# Mutating a minibinder against YceD

A phenylalanine on a short strand, flanked by valines, marked the binding site on the large ribosomal RNA subunit accumulation protein YceD from Gammaproteobacteria. All structures and outcomes described here came from computation, and none was measured.

Target sequence: MYNRALMSLALPSRLDPWRAVDNRSVFVGRLPLSDLSRLRGSLLDAAGDVRFRLAFSRDEARRAVLCCEVAATLRLCCQRCLGALDHEVNSSTLLALVSGIDEERRLPECYDPLPVGDEPIRPGDLIEDELLLGLPQIPMHERVVCARQIPDVNLARARSGGANPFAVLAELERGR

Starting 72-residue minibinder: MPRYEVRRVKEMSREELEEFIEEIIERFGGNEEWLRRNLREIRREGIDGEVILKDGKLIIRVEGEIVFSQEA

Predicted starting complex, target first:
């Protein structure tokens, strides 16, 4: 059963990442996309949730790590047809807690750095960061999908005020 | 010390919950403010929440779904 209290329970607003690593803490839940203020401006609307799993642990070399998994369907505006586009984000990122640039530069390639200091982290920001990184630079449907949305009256060229028949042959930008 | 324990939060009195919260914080540590706030809210709102203590692990389920775990 979906409810607002359940979604709040899943994620602290702040947490001590070193303590979470020591305790092997795992947080699982959902956040409303409407709560993600930095992401909201990129969305056609903010309906729906991001699902997440944040798992703190140590690797075999005792390195402090956070596995950050996020999944969401983001509703974007296609830049070719201006219609709605559902963009899927499914990411799994290994973050290594680092306290300086030297430590960051020594990370194995499988880790992205998570710089941490004496202050608590905000796990909601990490989830939002993953979604922002998952946005295409130029949201567009596959060309075939856009064509199916346009009535076949010689490719809508006969429409008064309709589509520009010389619309750019720009290459499609695909998600990563 | 039981190896396995399941407590249903909404079946506890306020006083029982507070004693239980202090017990789990003492045994497991970490996330103290988050645990207090969320277990109190689960009880107050009548949400179906279970706290599972198993093999040195603390697990919280809400409406059948695991939402949190940690080790001692």
């Amino acid at each position: 059963m979906y409810n607002r209290a359940l979604m709040s329970l899943a994620l602290p607003s702040r947490l001590d990442p070193w303590r979470a690593v020591d305790n092997r803490s795992v947080f699982v839940g959902r956040l409303p996309l409407s709560d993600l203020s930095r992401l909201r401006g990129s969305l056609l609307d903010a309906a729906g949730d991001v699902r997440f799993r944040l798992a703190f642990s140590r690797d075999e070399a005792r390195r402090a790590v956070l596995c950050c998994e996020v999944a969401a369907t983001l509703r974007l505006c296609c830049q070719r047809c201006l219609g709605a586009l559902d963009h899927e984000v499914n990411s799994s990122t290994l973050l290594a807690l680092v306290s300086g640039i030297d430590e960051e530069r020594r990370l194995p390639e499988c880790y992205d750095p998570l710089p941490v200091g004496d202050e608590p982290i905000r796990p909601g920001d990490l989830i939002e960061d993953e979604l922002l990184l998952g946005l295409p630079q130029i949201p567009m449907h596959e060309r075939v999908v856009c064509a199916r949305q346009i009535p076949d009256v010689n490719l809508a060229r006969a429409r008064s005020g309709g589509a520009n028949p010389f619309a750019v042959l720009a290459e499609l930008e695909r998600g990563r | 010390m039981p190896r396995y324990e399941v407590r249903r939060v909404k079946e506890m009195s306020r006083e029982e919950l507070e004693e239980f919260i202090e017990e789990i914080i003492e045994r497991f540590g970490g996330n103290e403010e988050w645990l207090r706030r969320n277990l109190r809210e689960i009880r107050r709102e009548g949400i179906d929440g279970e706290v599972i203590l198993k093999d040195g692990k603390l697990i919280i389920r809400v409406e059948g779904e695991i939402v949190f775990s940690q080790e001692a």

In the starting model, binder V67, S69 and E71, on the fourth strand, formed backbone hydrogen bonds with target V28, V26 and N23, respectively. Binder F68 rested against the phenylalanine, target F27. From the binder's second helix, W34 lay against target L9, P12 and F27, and binder E32 formed a salt bridge with target R19.

## 1. V67I and S69E

With V67I and S69E, the modelled interface improved, and both mutations were carried forward. These fourth-strand positions kept their backbone bonds to target V28 and V26, and the longer E69 also leaned against V26. That contact may have helped, although its effect could not be separated from that of I67.

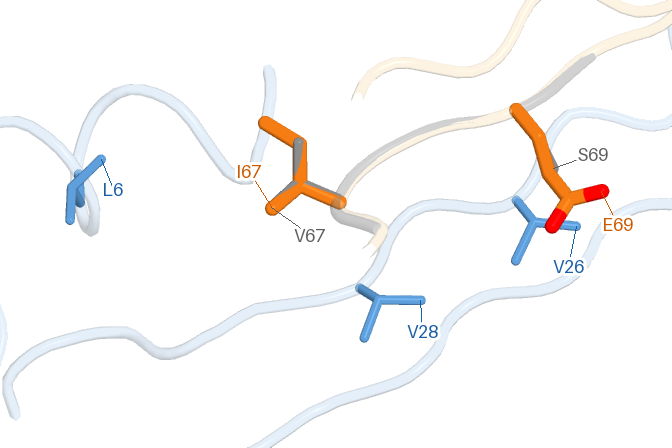
V67I and S69E with target L6, V26 and V28, showing old side chains in gray, new ones in orange and target residues in blue. The close-ups each come from a single predicted structure, whose polar contacts are dashed; a bond that most other predictions lack is treated as absent in the text.

## 2. I66S and E69D

Computed binding went down sharply with I66S and E69D. Binder position 66 still only grazed target V28, and D69 kept the contacts with target V26. New hydrogen bonds appeared elsewhere, but binder W34 lost its contact with target F27. Serine and aspartate suit strands less well than the residues they replaced, so the pairing strand may have been weakened.

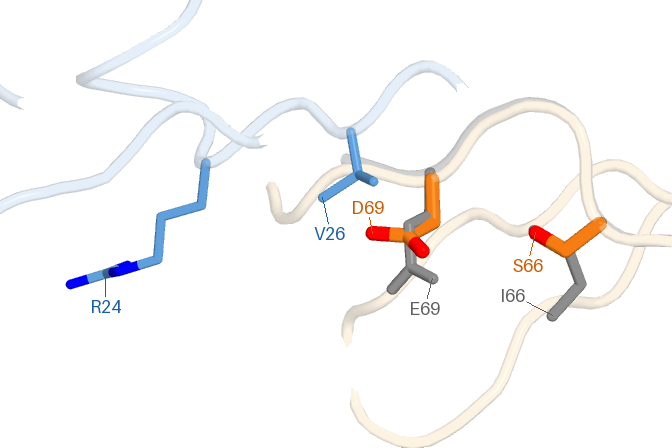
E69D and I66S, shown with target R24 and V26.

## 3. R37Y and Q70D

The modelled interface deteriorated in the mutant carrying R37Y and Q70D. On the binder's second helix, R37 had brushed target S8 and L9, whereas tyrosine found no lasting partner. Binder Q70 had rested against target N23 and S25; aspartate hydrogen-bonded to both but stayed packed only against N23. The hydrogen bond from binder W34 also moved from the backbone of target L9 to that of A10. Either mutation could have been responsible.

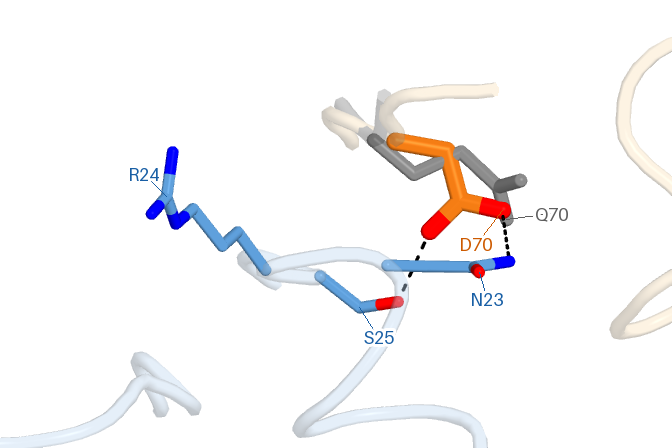
Q70D beside target N23, R24 and S25.

## 4. E41H and Q70H

E41H and Q70H together brought computed binding down. In the binder's second helix, H41 reached target A5 as well as L9, which glutamate had already touched. Binder H70 hydrogen-bonded to target N23 and S25 but, like aspartate, gave up the packing against S25. The contacts were mostly gains and did not readily explain the decline.

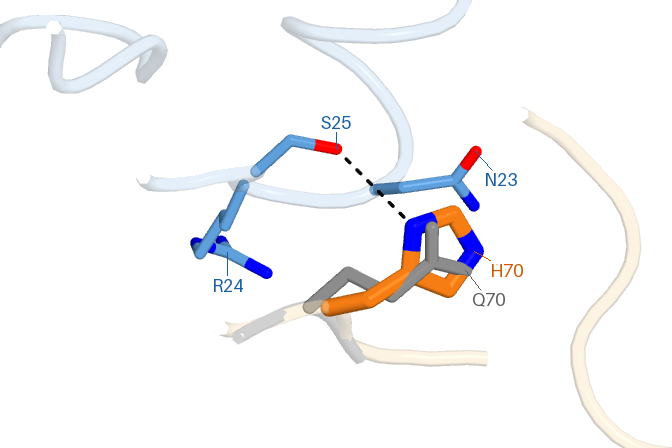
Q70H beside target N23, R24 and S25.

## 5. G30E

G30E alone made the modelled interface deteriorate badly. The binder's loop glycine had made only glancing contact with target R19 and N23, and glutamate now lay along R19 in a salt bridge. However, binder W34 lost target F27, and binder E41 lost target L9. Glycine permits backbone shapes that other residues resist, and the loop may have needed one to position the second helix.

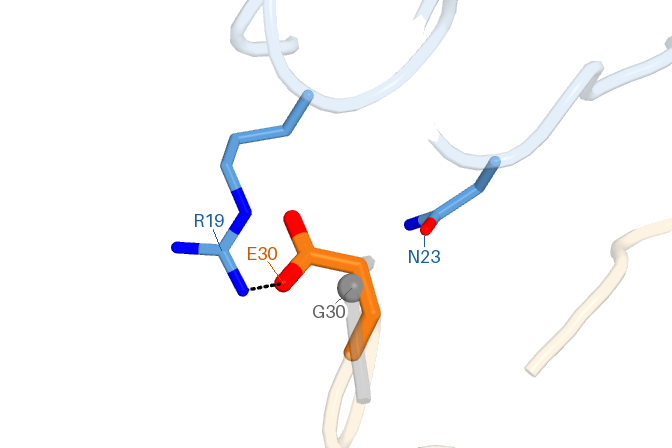
G30E with target R19 and N23.

## 6. I66V and E71V

Computed binding went up with I66V and E71V, and this mutant became the best design so far. Binder position 66 remained at the fringe of target V28. Binder V71 gave up the salt bridge to target R24 but still lay against it, and added packing and further backbone hydrogen bonding with target N23. Binder N31 also gained a bond to the backbone of target R14. Valine's preference for strands may have helped at position 71, though neither mutation was tried alone.

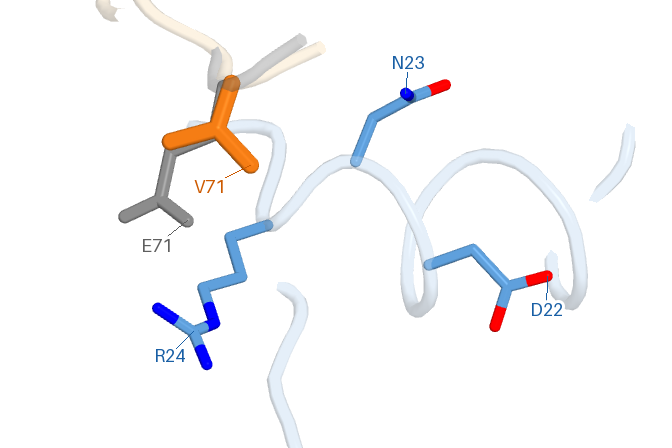
E71V with target D22, N23 and R24.

## 7. E32P and E69Q

After E32P and E69Q, the modelled interface deteriorated markedly. Binder E32 no longer had a stable target contact in the best design so far, and proline made none. Binder Q69 kept the contacts with target V26, while binder V71 lost its added bond to target N23. Proline may have disturbed the second helix, or the charge at position 69 may have mattered; the contacts did not settle it.

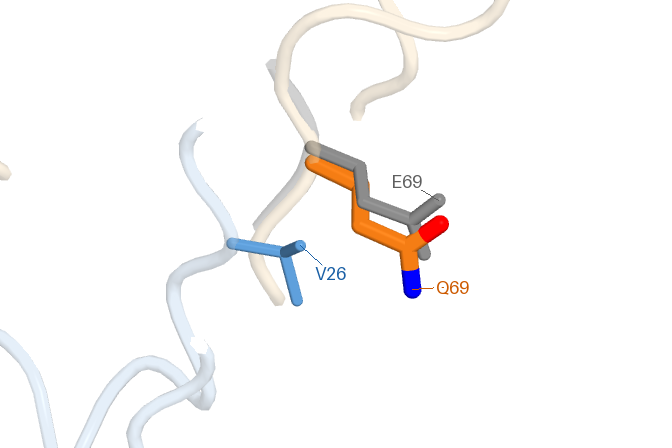
E69Q next to target V26.

## 8. G30D and I67V

G30D and I67V sent computed binding far down. Binder G30 had by now formed a backbone hydrogen bond to target R19, which aspartate replaced with packing and a salt bridge. Binder V67 stayed paired with target V28. Elsewhere, binder N31 lost its bond to target R14, binder V62 left target L6, and binder V71 lost its added bond to target N23. The resemblance to G30E suggested that removing glycine was costly, though I67V may have contributed.

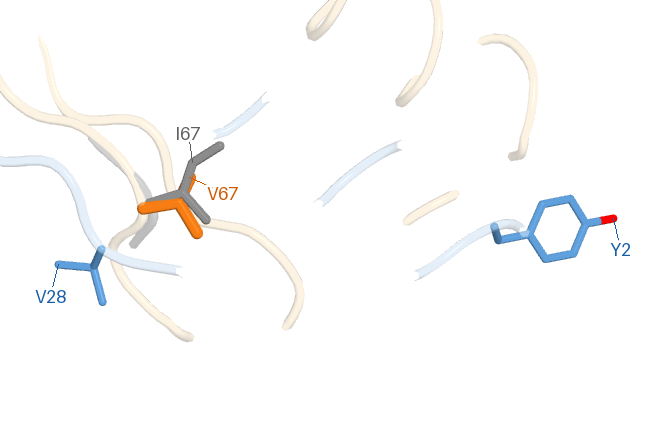
I67V with target Y2 and V28.

## 9. F28M and Q70Y

The modelled interface deteriorated severely with F28M and Q70Y. Previously, F28 in the binder's first helix had skimmed target N23, and binder Q70 had lain against target N23 and S25. The mutant could not be placed reliably on the target, so there were no trustworthy new contacts to explain the result.

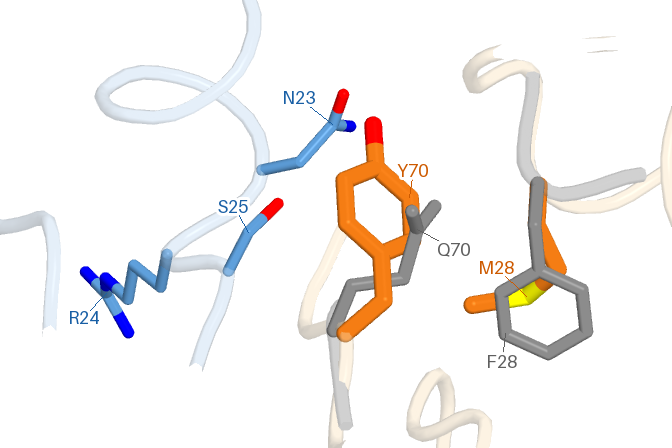
Q70Y and F28M laid onto the earlier design's pose, with target N23, R24 and S25.

## 10. N38L

With N38L, computed binding went up, and the mutation was kept. Asparagine on the binder's second helix had hydrogen-bonded to the backbone of target L9, whereas leucine only lightly touched target L6 and L9. Farther along the binder, I42 gained contact with target L6 and E45 with target A5. A nonpolar residue here may have let the helix settle against this hydrophobic stretch of the target.

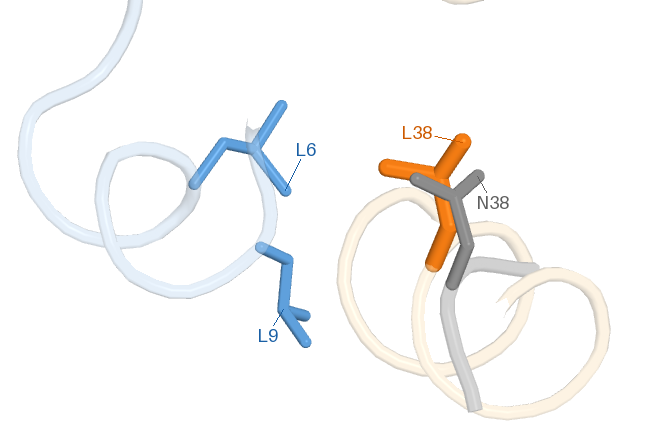
N38L with target L6 and L9.

## 11. N31S

N31S left computed binding essentially unchanged and was not adopted. The binder's loop asparagine had touched target P12 and bonded to the backbone of target R14, while serine made only faint contact with target P12, L15 and F27. The asparagine's contacts therefore seemed dispensable.

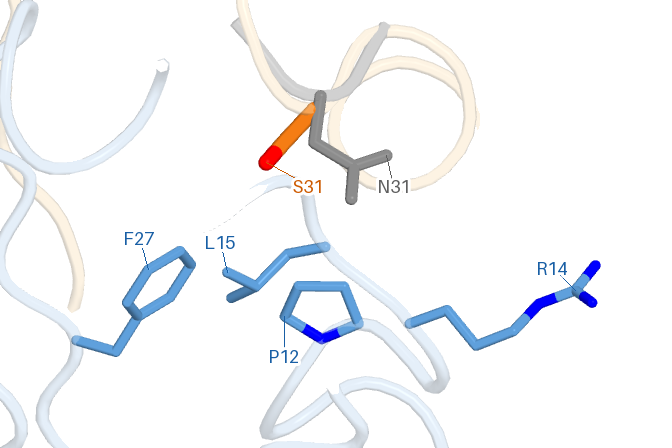
N31S among target P12, R14, L15 and F27.

## 12. I47T

The modelled interface held about level with I47T, so isoleucine stayed. In this binder loop, isoleucine had touched target N3 and L6, and threonine kept only L6. Binder E45 moved from target A5 to N3, gaining a hydrogen bond, and binder V62 lost target L6. Gains and losses may have cancelled out.

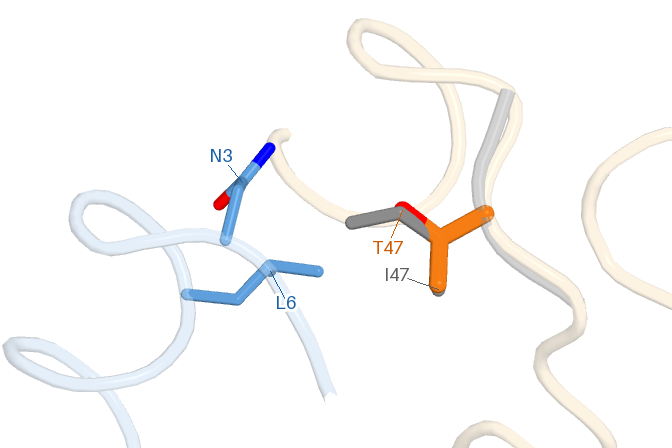
I47T with target N3 and L6.

## 13. W34F and F68L

Computed binding went down when W34F was combined with F68L. Binder F34 kept the tryptophan's contacts with target L11, P12 and F27 and also lay against L9 and A10, but it lacked the ring NH that had bonded to the L9 backbone. Binder L68 still met target F27, while binder R37, E45 and E69 lost packing contacts. The missing hydrogen bond or the smaller side chain at position 68 could have caused the decline.

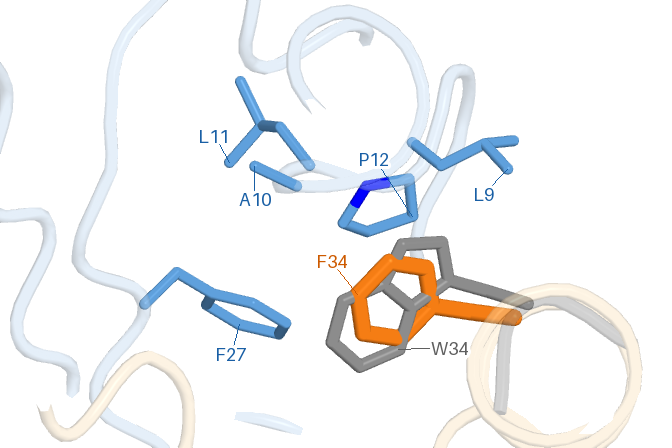
W34F with target L9, A10, L11, P12 and F27.

## 14. G29A and Q70I

A large deterioration of the modelled interface followed G29A and Q70I. The binder's loop glycine had grazed target R19 and N23, and alanine made a backbone hydrogen bond to N23. Binder I70 kept target N23 but lost S25, and binder N31 lost its bond to target R14. A stiffer loop and a poorer fit at position 70 were both plausible causes.

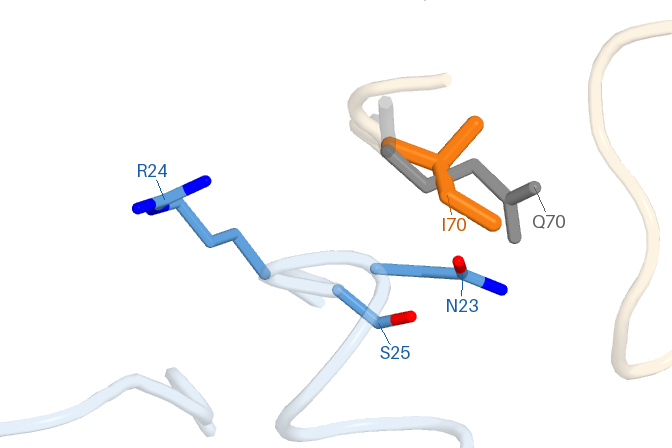
Q70I beside target N23, R24 and S25.

## 15. W34V

On its own, W34V drove computed binding steeply down. Valine still touched target P12 and F27 but lost target L11 and the bond to the L9 backbone. The binder shifted, bringing its L38 and I67 against target L9 while its N31, R37 and I42 lost contacts. The large tryptophan ring appeared to have anchored the pose.

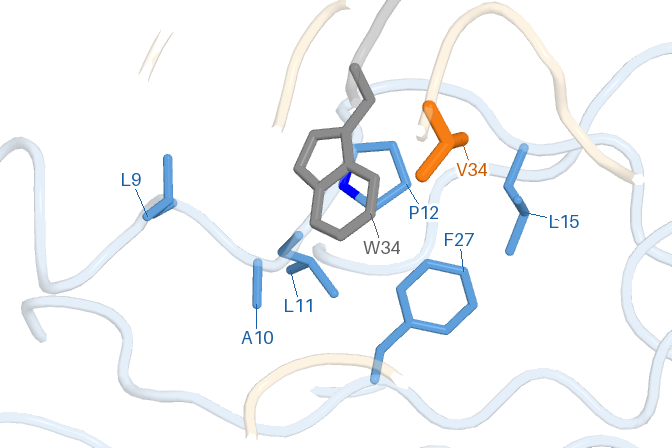
W34V with target L9, A10, L11, P12, L15 and F27.

## The final design

The best design overall came from mutant 10 and carried N38L, I66V, V67I, S69E and E71V. Its computed binding was far above that of the starting design, and its interface was predicted with confidence.

Final sequence: MPRYEVRRVKEMSREELEEFIEEIIERFGGNEEWLRRLLREIRREGIDGEVILKDGKLIIRVEGEVIFEQVA

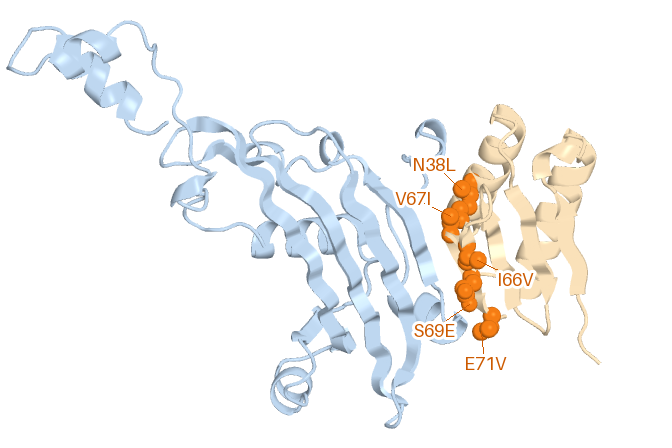
The whole final complex, with the target pale blue, the binder pale orange and side chains that differ from the start as orange spheres.

## What this target wants from a binder

The predictions favored a binder strand paired, backbone to backbone, with target V28, V26 and N23. Binder I67, E69 and V71 supplied that pairing, with aromatic F68 against target F27 and Q70 against target N23 and S25. Every mutant that replaced Q70 fared worse, although each carried another mutation too.

On the binder's second helix, the predictions favored tryptophan at position 34, which covered target L11, P12 and F27 while hydrogen-bonding to the L9 backbone. They also preferred leucine to asparagine at binder position 38, with the binder's nonpolar I42, I47 and V62 gathered around target L6. Binder positions 31 and 47 tolerated serine and threonine, respectively.

The predictions argued against shrinking binder W34 or replacing binder G30 with an acidic residue, even for a salt bridge to target R19. Less certainly, they disfavored serine and aspartate in the pairing strand, proline at binder position 32 and alanine at position 29. Added polar contacts alone were a poor guide to predicted binding, which seemed to depend more on preserving the strand, the glycine-containing loop and the hydrophobic packing.